The target is a DUF4019 domain-containing protein from an unclassified Pseudoalteromonas.

Target sequence: MKNTIPLLALSSLLLTACSPFNGSPEQVIDTFNSAAKAGDVKTAFSVVYDPKGRKTRKVANWSESKLQNAGKMLQKIHEQKTGNMTLNEKTCYLDAETIEAEGLPKEWGGACMYEYTLNDGSVKTIDFVYENDKWAMSFPF

Starting minibinder: MTKEEYAALNPEETDAAAREIAEEIIAEYSDELTDRQKRKLIRFIRDLFKGTPESLAGLDDEDLRELAVFMVVNSN

All structures and binding outcomes described here come from prediction, and none has been measured.

The first design makes the swap L48→R in binder helix 3, where the leucine rests against target M73 and K76. Relative to the starting sequence, which serves as the reference, the result is a large predicted loss. The binder can no longer be placed reliably, probably because a positive charge fits poorly between a methionine and a lysine.

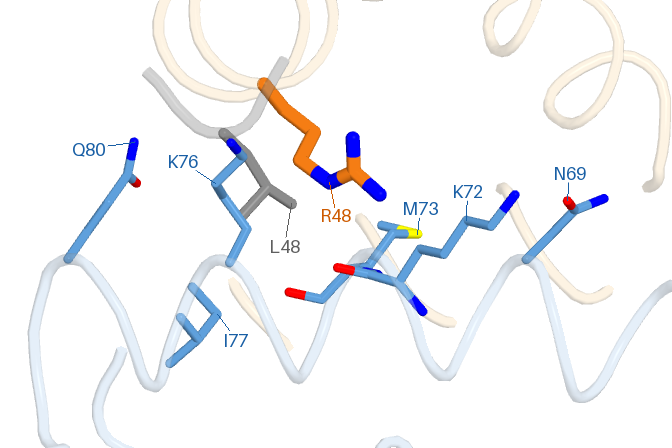
L48→R near target M73, K76 and I77, with the old side chain in gray, the new one in orange and target residues in blue. In every panel, a dashed line is a polar contact in that particular model; only those that persist from model to model count as bonds in the text.

The swap D61→F replaces a binder loop aspartate that forms a salt bridge with target K66. A large predicted loss follows, with no dependable model of the complex. Phenylalanine cannot pair with the lysine's charge, which suggests that the bridge helps hold this loop in place.

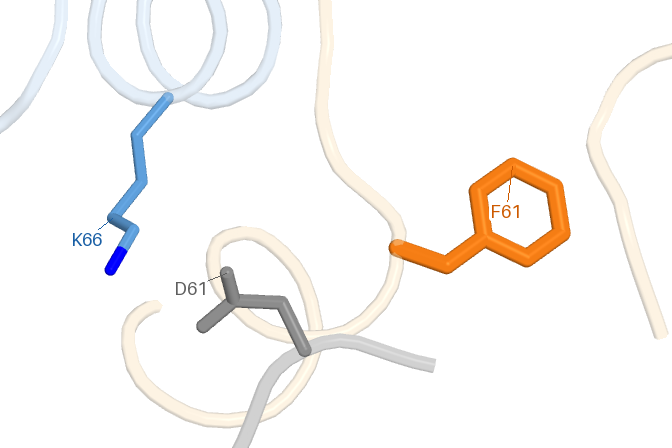
D61→F beside target K66, overlaid on the reference pose.

With L48→G, the binder gives up the side chain that lies against target M73 and K76. The predicted loss is large, and the binding mode becomes uncertain. Glycine adds no charge, so missing nonpolar contact, perhaps with a less stable helix, is the likely cause. The arginine may also have suffered from losing leucine's fit.

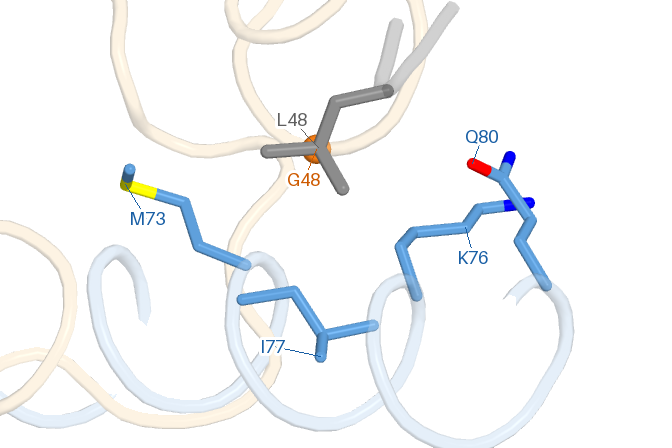
L48→G near target M73, K76 and I77, overlaid on the reference pose.

The next design combines F49→W and F70→Y. Binder F49, in helix 3, only grazes target M73, while F70, in helix 5, nestles among target F45, V48, K55 and F139. Together they bring a large predicted loss. No trustworthy pose emerges, and although a hydroxyl may be unwelcome in the largely nonpolar surroundings of position 70, this design cannot separate the two swaps.

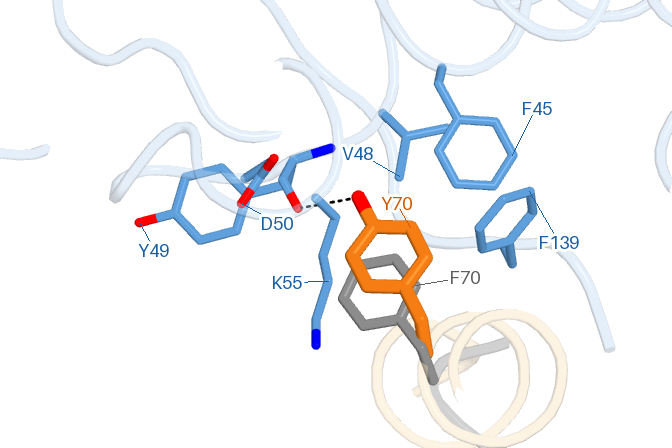
F70→Y among target F45, V48, K55 and F139.

In the binder's C-terminal loop, N74→D alters a residue whose backbone hydrogen-bonds to the backbone of target F139. This produces a large predicted loss and leaves the binder's position unresolved. Aspartate could in principle keep a backbone bond, so that contact does not explain the result; the side-chain amide may matter in its own right.

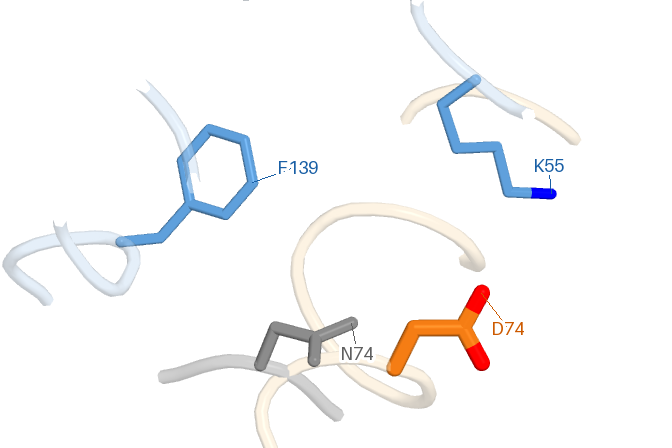
N74→D near target K55 and F139, overlaid on the reference pose.

D61→Y and N76→S are made together. Binder D61 pairs with target K66, and the terminal N76 touches target T125, on a strand, and hydrogen-bonds to its backbone. The outcome is a large predicted loss, without a credible bound structure. The earlier phenylalanine result suggests that trading D61 for an aromatic ring could be enough, leaving the serine's effect unknown.

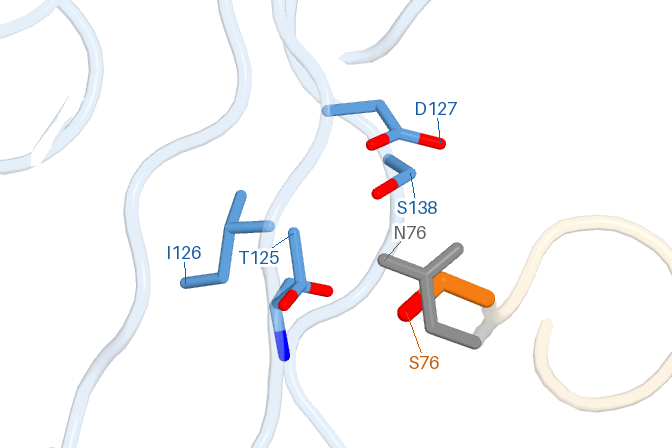
N76→S near target T125 and D127, overlaid on the reference pose.

Another pair is L48→F and D63→E. Binder L48 contacts target M73 and K76, while D63, in helix 5, lies against target W62 and K66 and forms a salt bridge with the latter. The design incurs a large predicted loss, and its placement is unreliable. Both swaps keep the general chemistry but enlarge the side chain, so either might spoil a close fit.

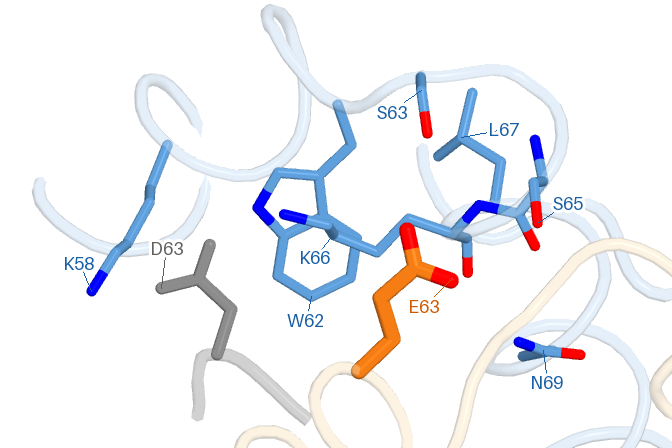
D63→E near target W62 and K66, overlaid on the reference pose.

N74→Q lengthens the binder residue that makes the backbone hydrogen bond to target F139. Here the predicted loss is large, with no well-defined complex. Since neither keeping the size with aspartate nor keeping the amide with glutamine suffices, the site seems to need an amide at asparagine's exact reach.

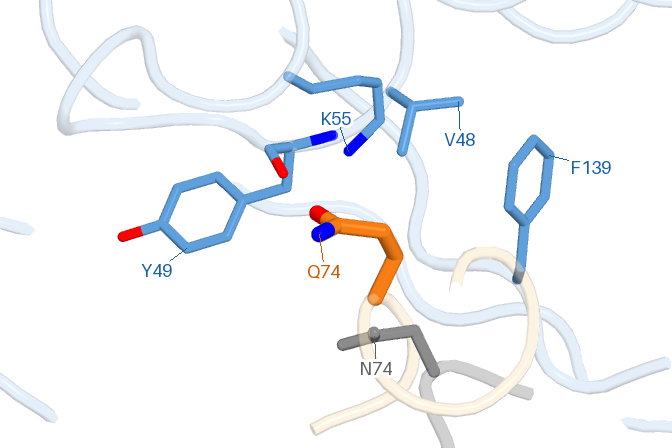
N74→Q near target V48, Y49, K55 and F139.

D63→E is next made alone, at the binder position that touches target W62 and pairs with target K66. It gives a large predicted loss by itself, and the pose is again indeterminate. The charge is unchanged, so the extra methylene probably misplaces the carboxylate or crowds the tryptophan. This swap could account for the earlier paired result without any contribution from L48→F.

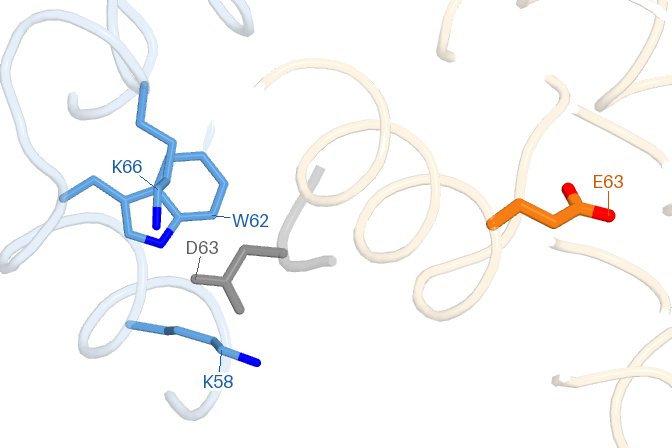
D63→E beside target K58, W62 and K66, overlaid on the reference pose.

L48→F is now joined by M71→V. Binder L48 meets target M73 and K76, and M71, in helix 5, reaches a hydrophobic cluster of target F45, I77, F139 and F141. A large predicted loss results, with no convincing docked arrangement. Short, branched valine may fail to span the cluster, or phenylalanine may crowd position 48, but neither swap is isolated.

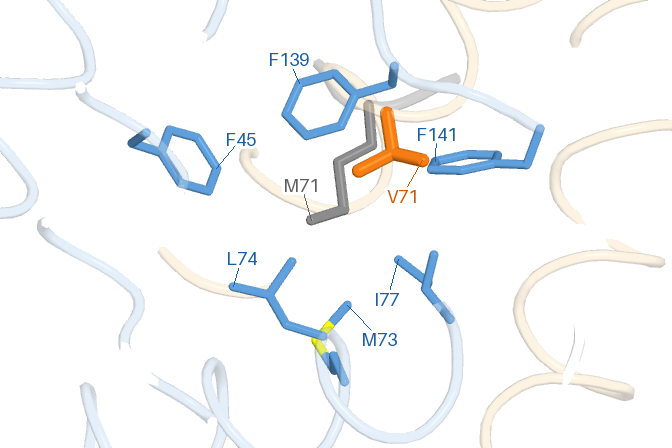
M71→V among target F45, I77, F139 and F141, overlaid on the reference pose.

The swap F44→M replaces a ring in binder helix 3 that contacts target M73, I77 and F141. The result is a large predicted gain, and this design becomes the reference. Methionine retains only the contact with target F141, so added contacts at this position do not explain the improvement. A flexible nonpolar chain may let the surrounding interface settle better than a rigid ring does.

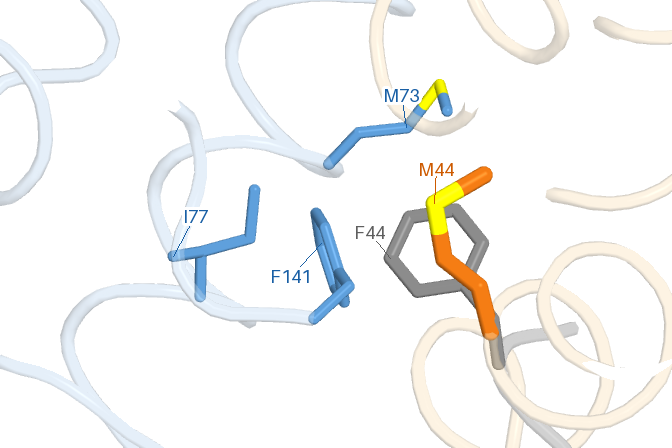
F44→M near target M73, I77 and F141.

The following design adds Y29→H and G58→I. Binder Y29, in helix 2, has no persistent contact with the target, and G58, in helix 4, just brushes target N69. The pair yields a predicted gain, and both swaps are carried into the new reference. H29 also makes no lasting contact, whereas I58 lies against target N69 and K72. Binder F49 and T52 now engage target K76, by packing and a hydrogen bond respectively, while binder K50 loses its backbone bond to that lysine. Binder L59 also reaches target M73. Filling space along the target helix with isoleucine is a plausible cause, though a contribution from histidine cannot be excluded.

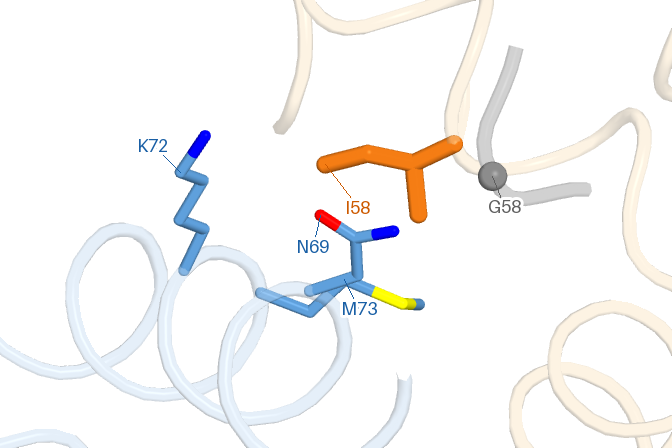
G58→I near target N69, K72 and M73.

M44→N puts a short polar side chain where the binder's methionine touches target F141. This registers as a predicted loss. Asparagine still meets F141, but binder K40 no longer rests on that ring, F49 leaves target K76 and L59 leaves target M73. Taken with the phenylalanine result, this suggests that position 44 favors a side chain both nonpolar and pliable.

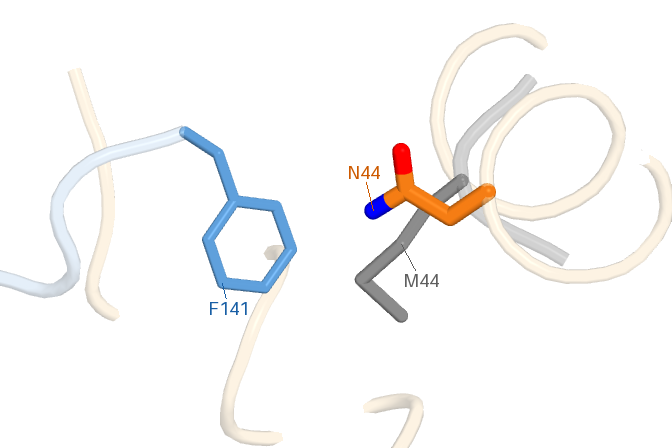
M44→N beside target F141.

F49→W, on its own, enlarges the binder ring that now lies against target K76. Predicted binding is essentially unchanged, and the reference stays. Tryptophan contacts target M73 as well as K76, and binder L64 and L67 also reach M73. However, binder L59 loses that contact, N76 loses its hydrogen bond to the target T125 backbone, and D47 approaches the like-charged target D120. These changes may simply cancel.

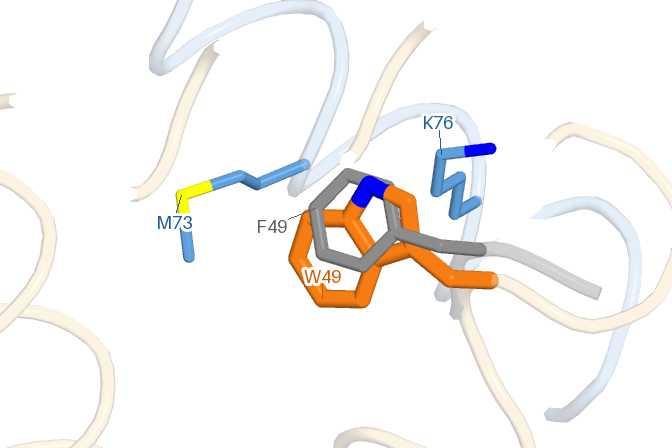
F49→W near target M73 and K76.

F70→V removes the binder ring seated among target F45, V48, K55 and F139. The design shows a predicted loss. The binder shifts, and valine keeps target F45 and K55 but exchanges V48 and F139 for K58 and W62. Farther away, binder L48 meets target K81 and S55 hydrogen-bonds to target K76, while binder K40 releases target F141. Valine is probably too small to fill the site and anchor the original orientation.

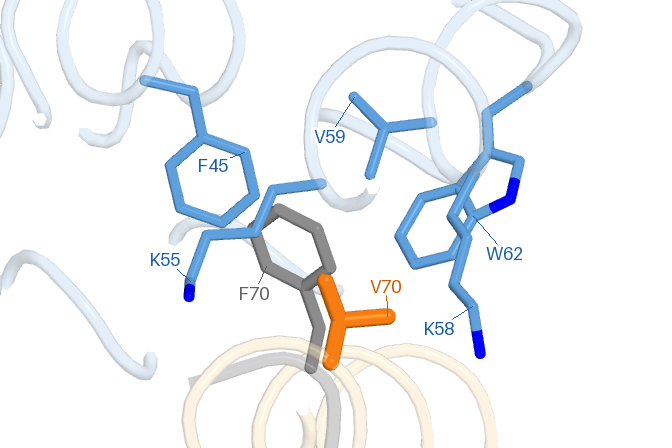
F70→V near target F45, K55, K58 and W62, with the reference binder overlaid on the new pose.

F70→Y, alone this time, adds a hydroxyl to the same binder ring amid target F45, V48, K55 and F139. A predicted loss ensues. Tyrosine keeps these neighbors except V48, binder N74 loses a hydrogen bond to the target Y49 backbone, and binder M71 moves from target M73 to L74. The site appears to suit a full ring without a polar tip. Tyrosine is thus the likelier cause of the earlier loss with F49→W, although that design had a different background.

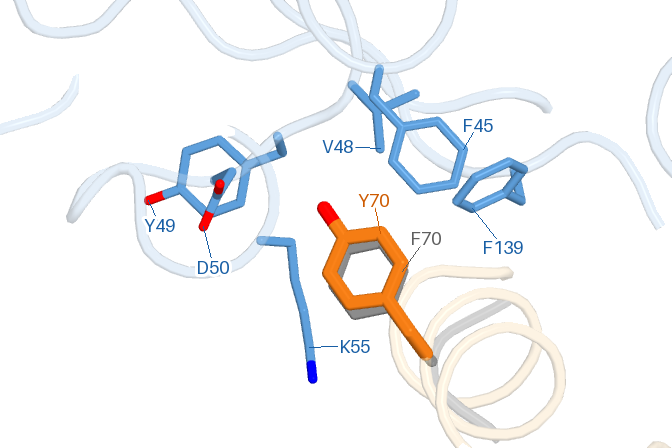
F70→Y near target F45, V48, Y49, K55 and F139.

In binder helix 4, L59→F replaces a leucine that touches target M73. There is no clear predicted gain or loss, so the reference is retained. Phenylalanine keeps the M73 contact, while binder I58 loses target K72, L64 loses target W62 and E66 loses its salt bridge to target K55. The position seems to accept either hydrophobic residue without benefiting from extra bulk.

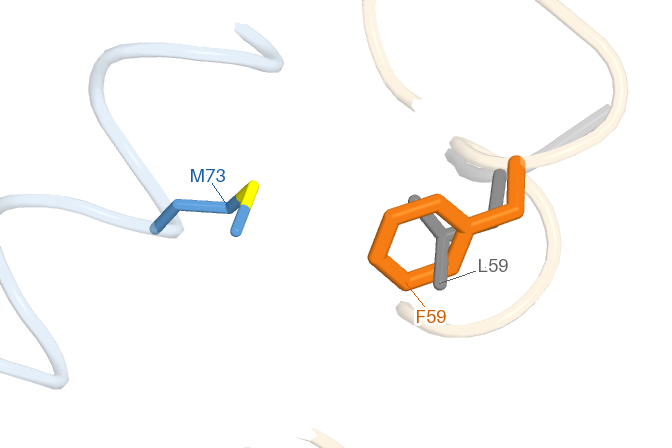
L59→F beside target M73.

N76→R changes the binder's terminal residue, which in the reference hydrogen-bonds to target D127 and to the backbone of target T125. The swap delivers a predicted gain and is carried forward. Arginine lies across both strand residues and forms a salt bridge with D127. Nearby, binder N74 gains contact with target S138, and S75 exchanges packing against target F139 for a hydrogen bond to its backbone; binder M71 loses contact with target M73. A long cationic side chain probably secures the tail by complementing the acidic strand position.

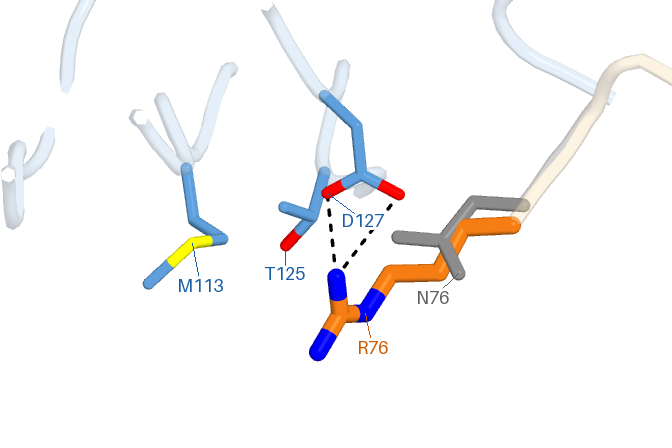
N76→R near target M113, T125 and D127.

E66→P and L67→R fall side by side in binder helix 5, where E66 forms a salt bridge with target K58 and L67 leans on target F45. The combination causes a large predicted loss, and the complex cannot be modelled with confidence. Proline removes the acid and may disrupt the helix, while arginine brings charge to a hydrophobic contact. Either could be responsible.

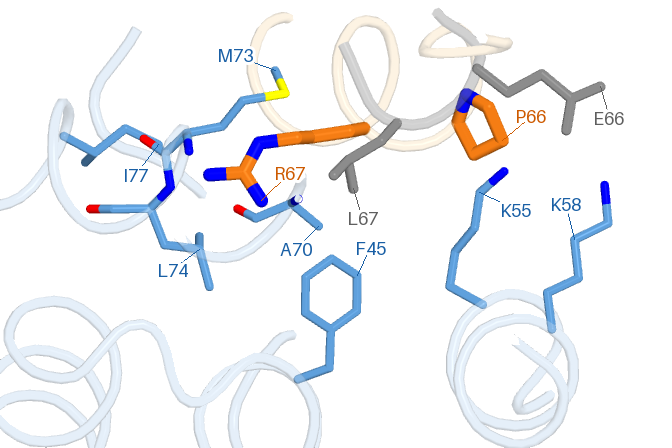
E66→P and L67→R near target F45, K55 and K58, overlaid on the reference pose.

The best design overall carries Y29→H, F44→M, G58→I and N76→R. It has a confidently modelled interface and a large predicted gain over the starting binder.

Final minibinder: MTKEEYAALNPEETDAAAREIAEEIIAEHSDELTDRQKRKLIRMIRDLFKGTPESLAILDDEDLRELAVFMVVNSR

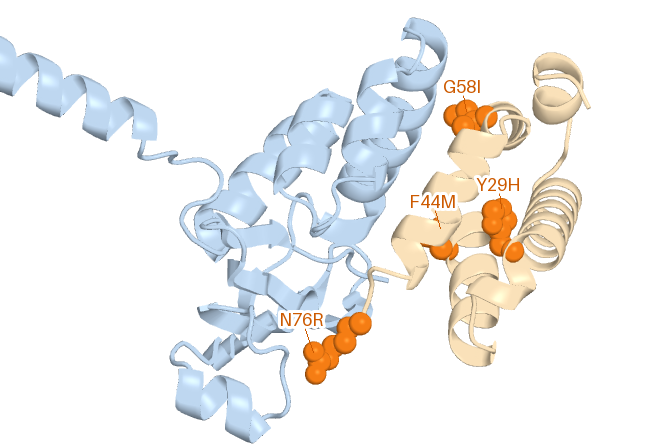
The final complex, with the target in pale blue, the binder in pale orange and side chains that differ from the start as orange spheres.

For this target, the predictions favor closely fitted nonpolar side chains on the surface formed by target F45, V48, M73, I77, F139 and F141. In the binder, that means phenylalanine at 70, leucine at 48 and a flexible methionine at 44. L67 and M71 also sit on this surface and I58 borders it, though these positions were changed only in pairs. Positions 49 and 59 tolerate larger rings with no predicted benefit.

Around this core, the predictions favor aspartates at binder 61 and 63 facing target K66, asparagine at 74 beside target F139, and arginine at 76 opposite target D127; binder E66 also pairs with target K58. They disfavor arginine or glycine at 48, a rigid ring or short polar residue at 44, a smaller or hydroxylated side chain at 70, and aromatics at 61. Even conservative swaps at 63 and 74 bring large predicted losses in the starting binder, so side-chain reach appears to matter there as well as chemistry.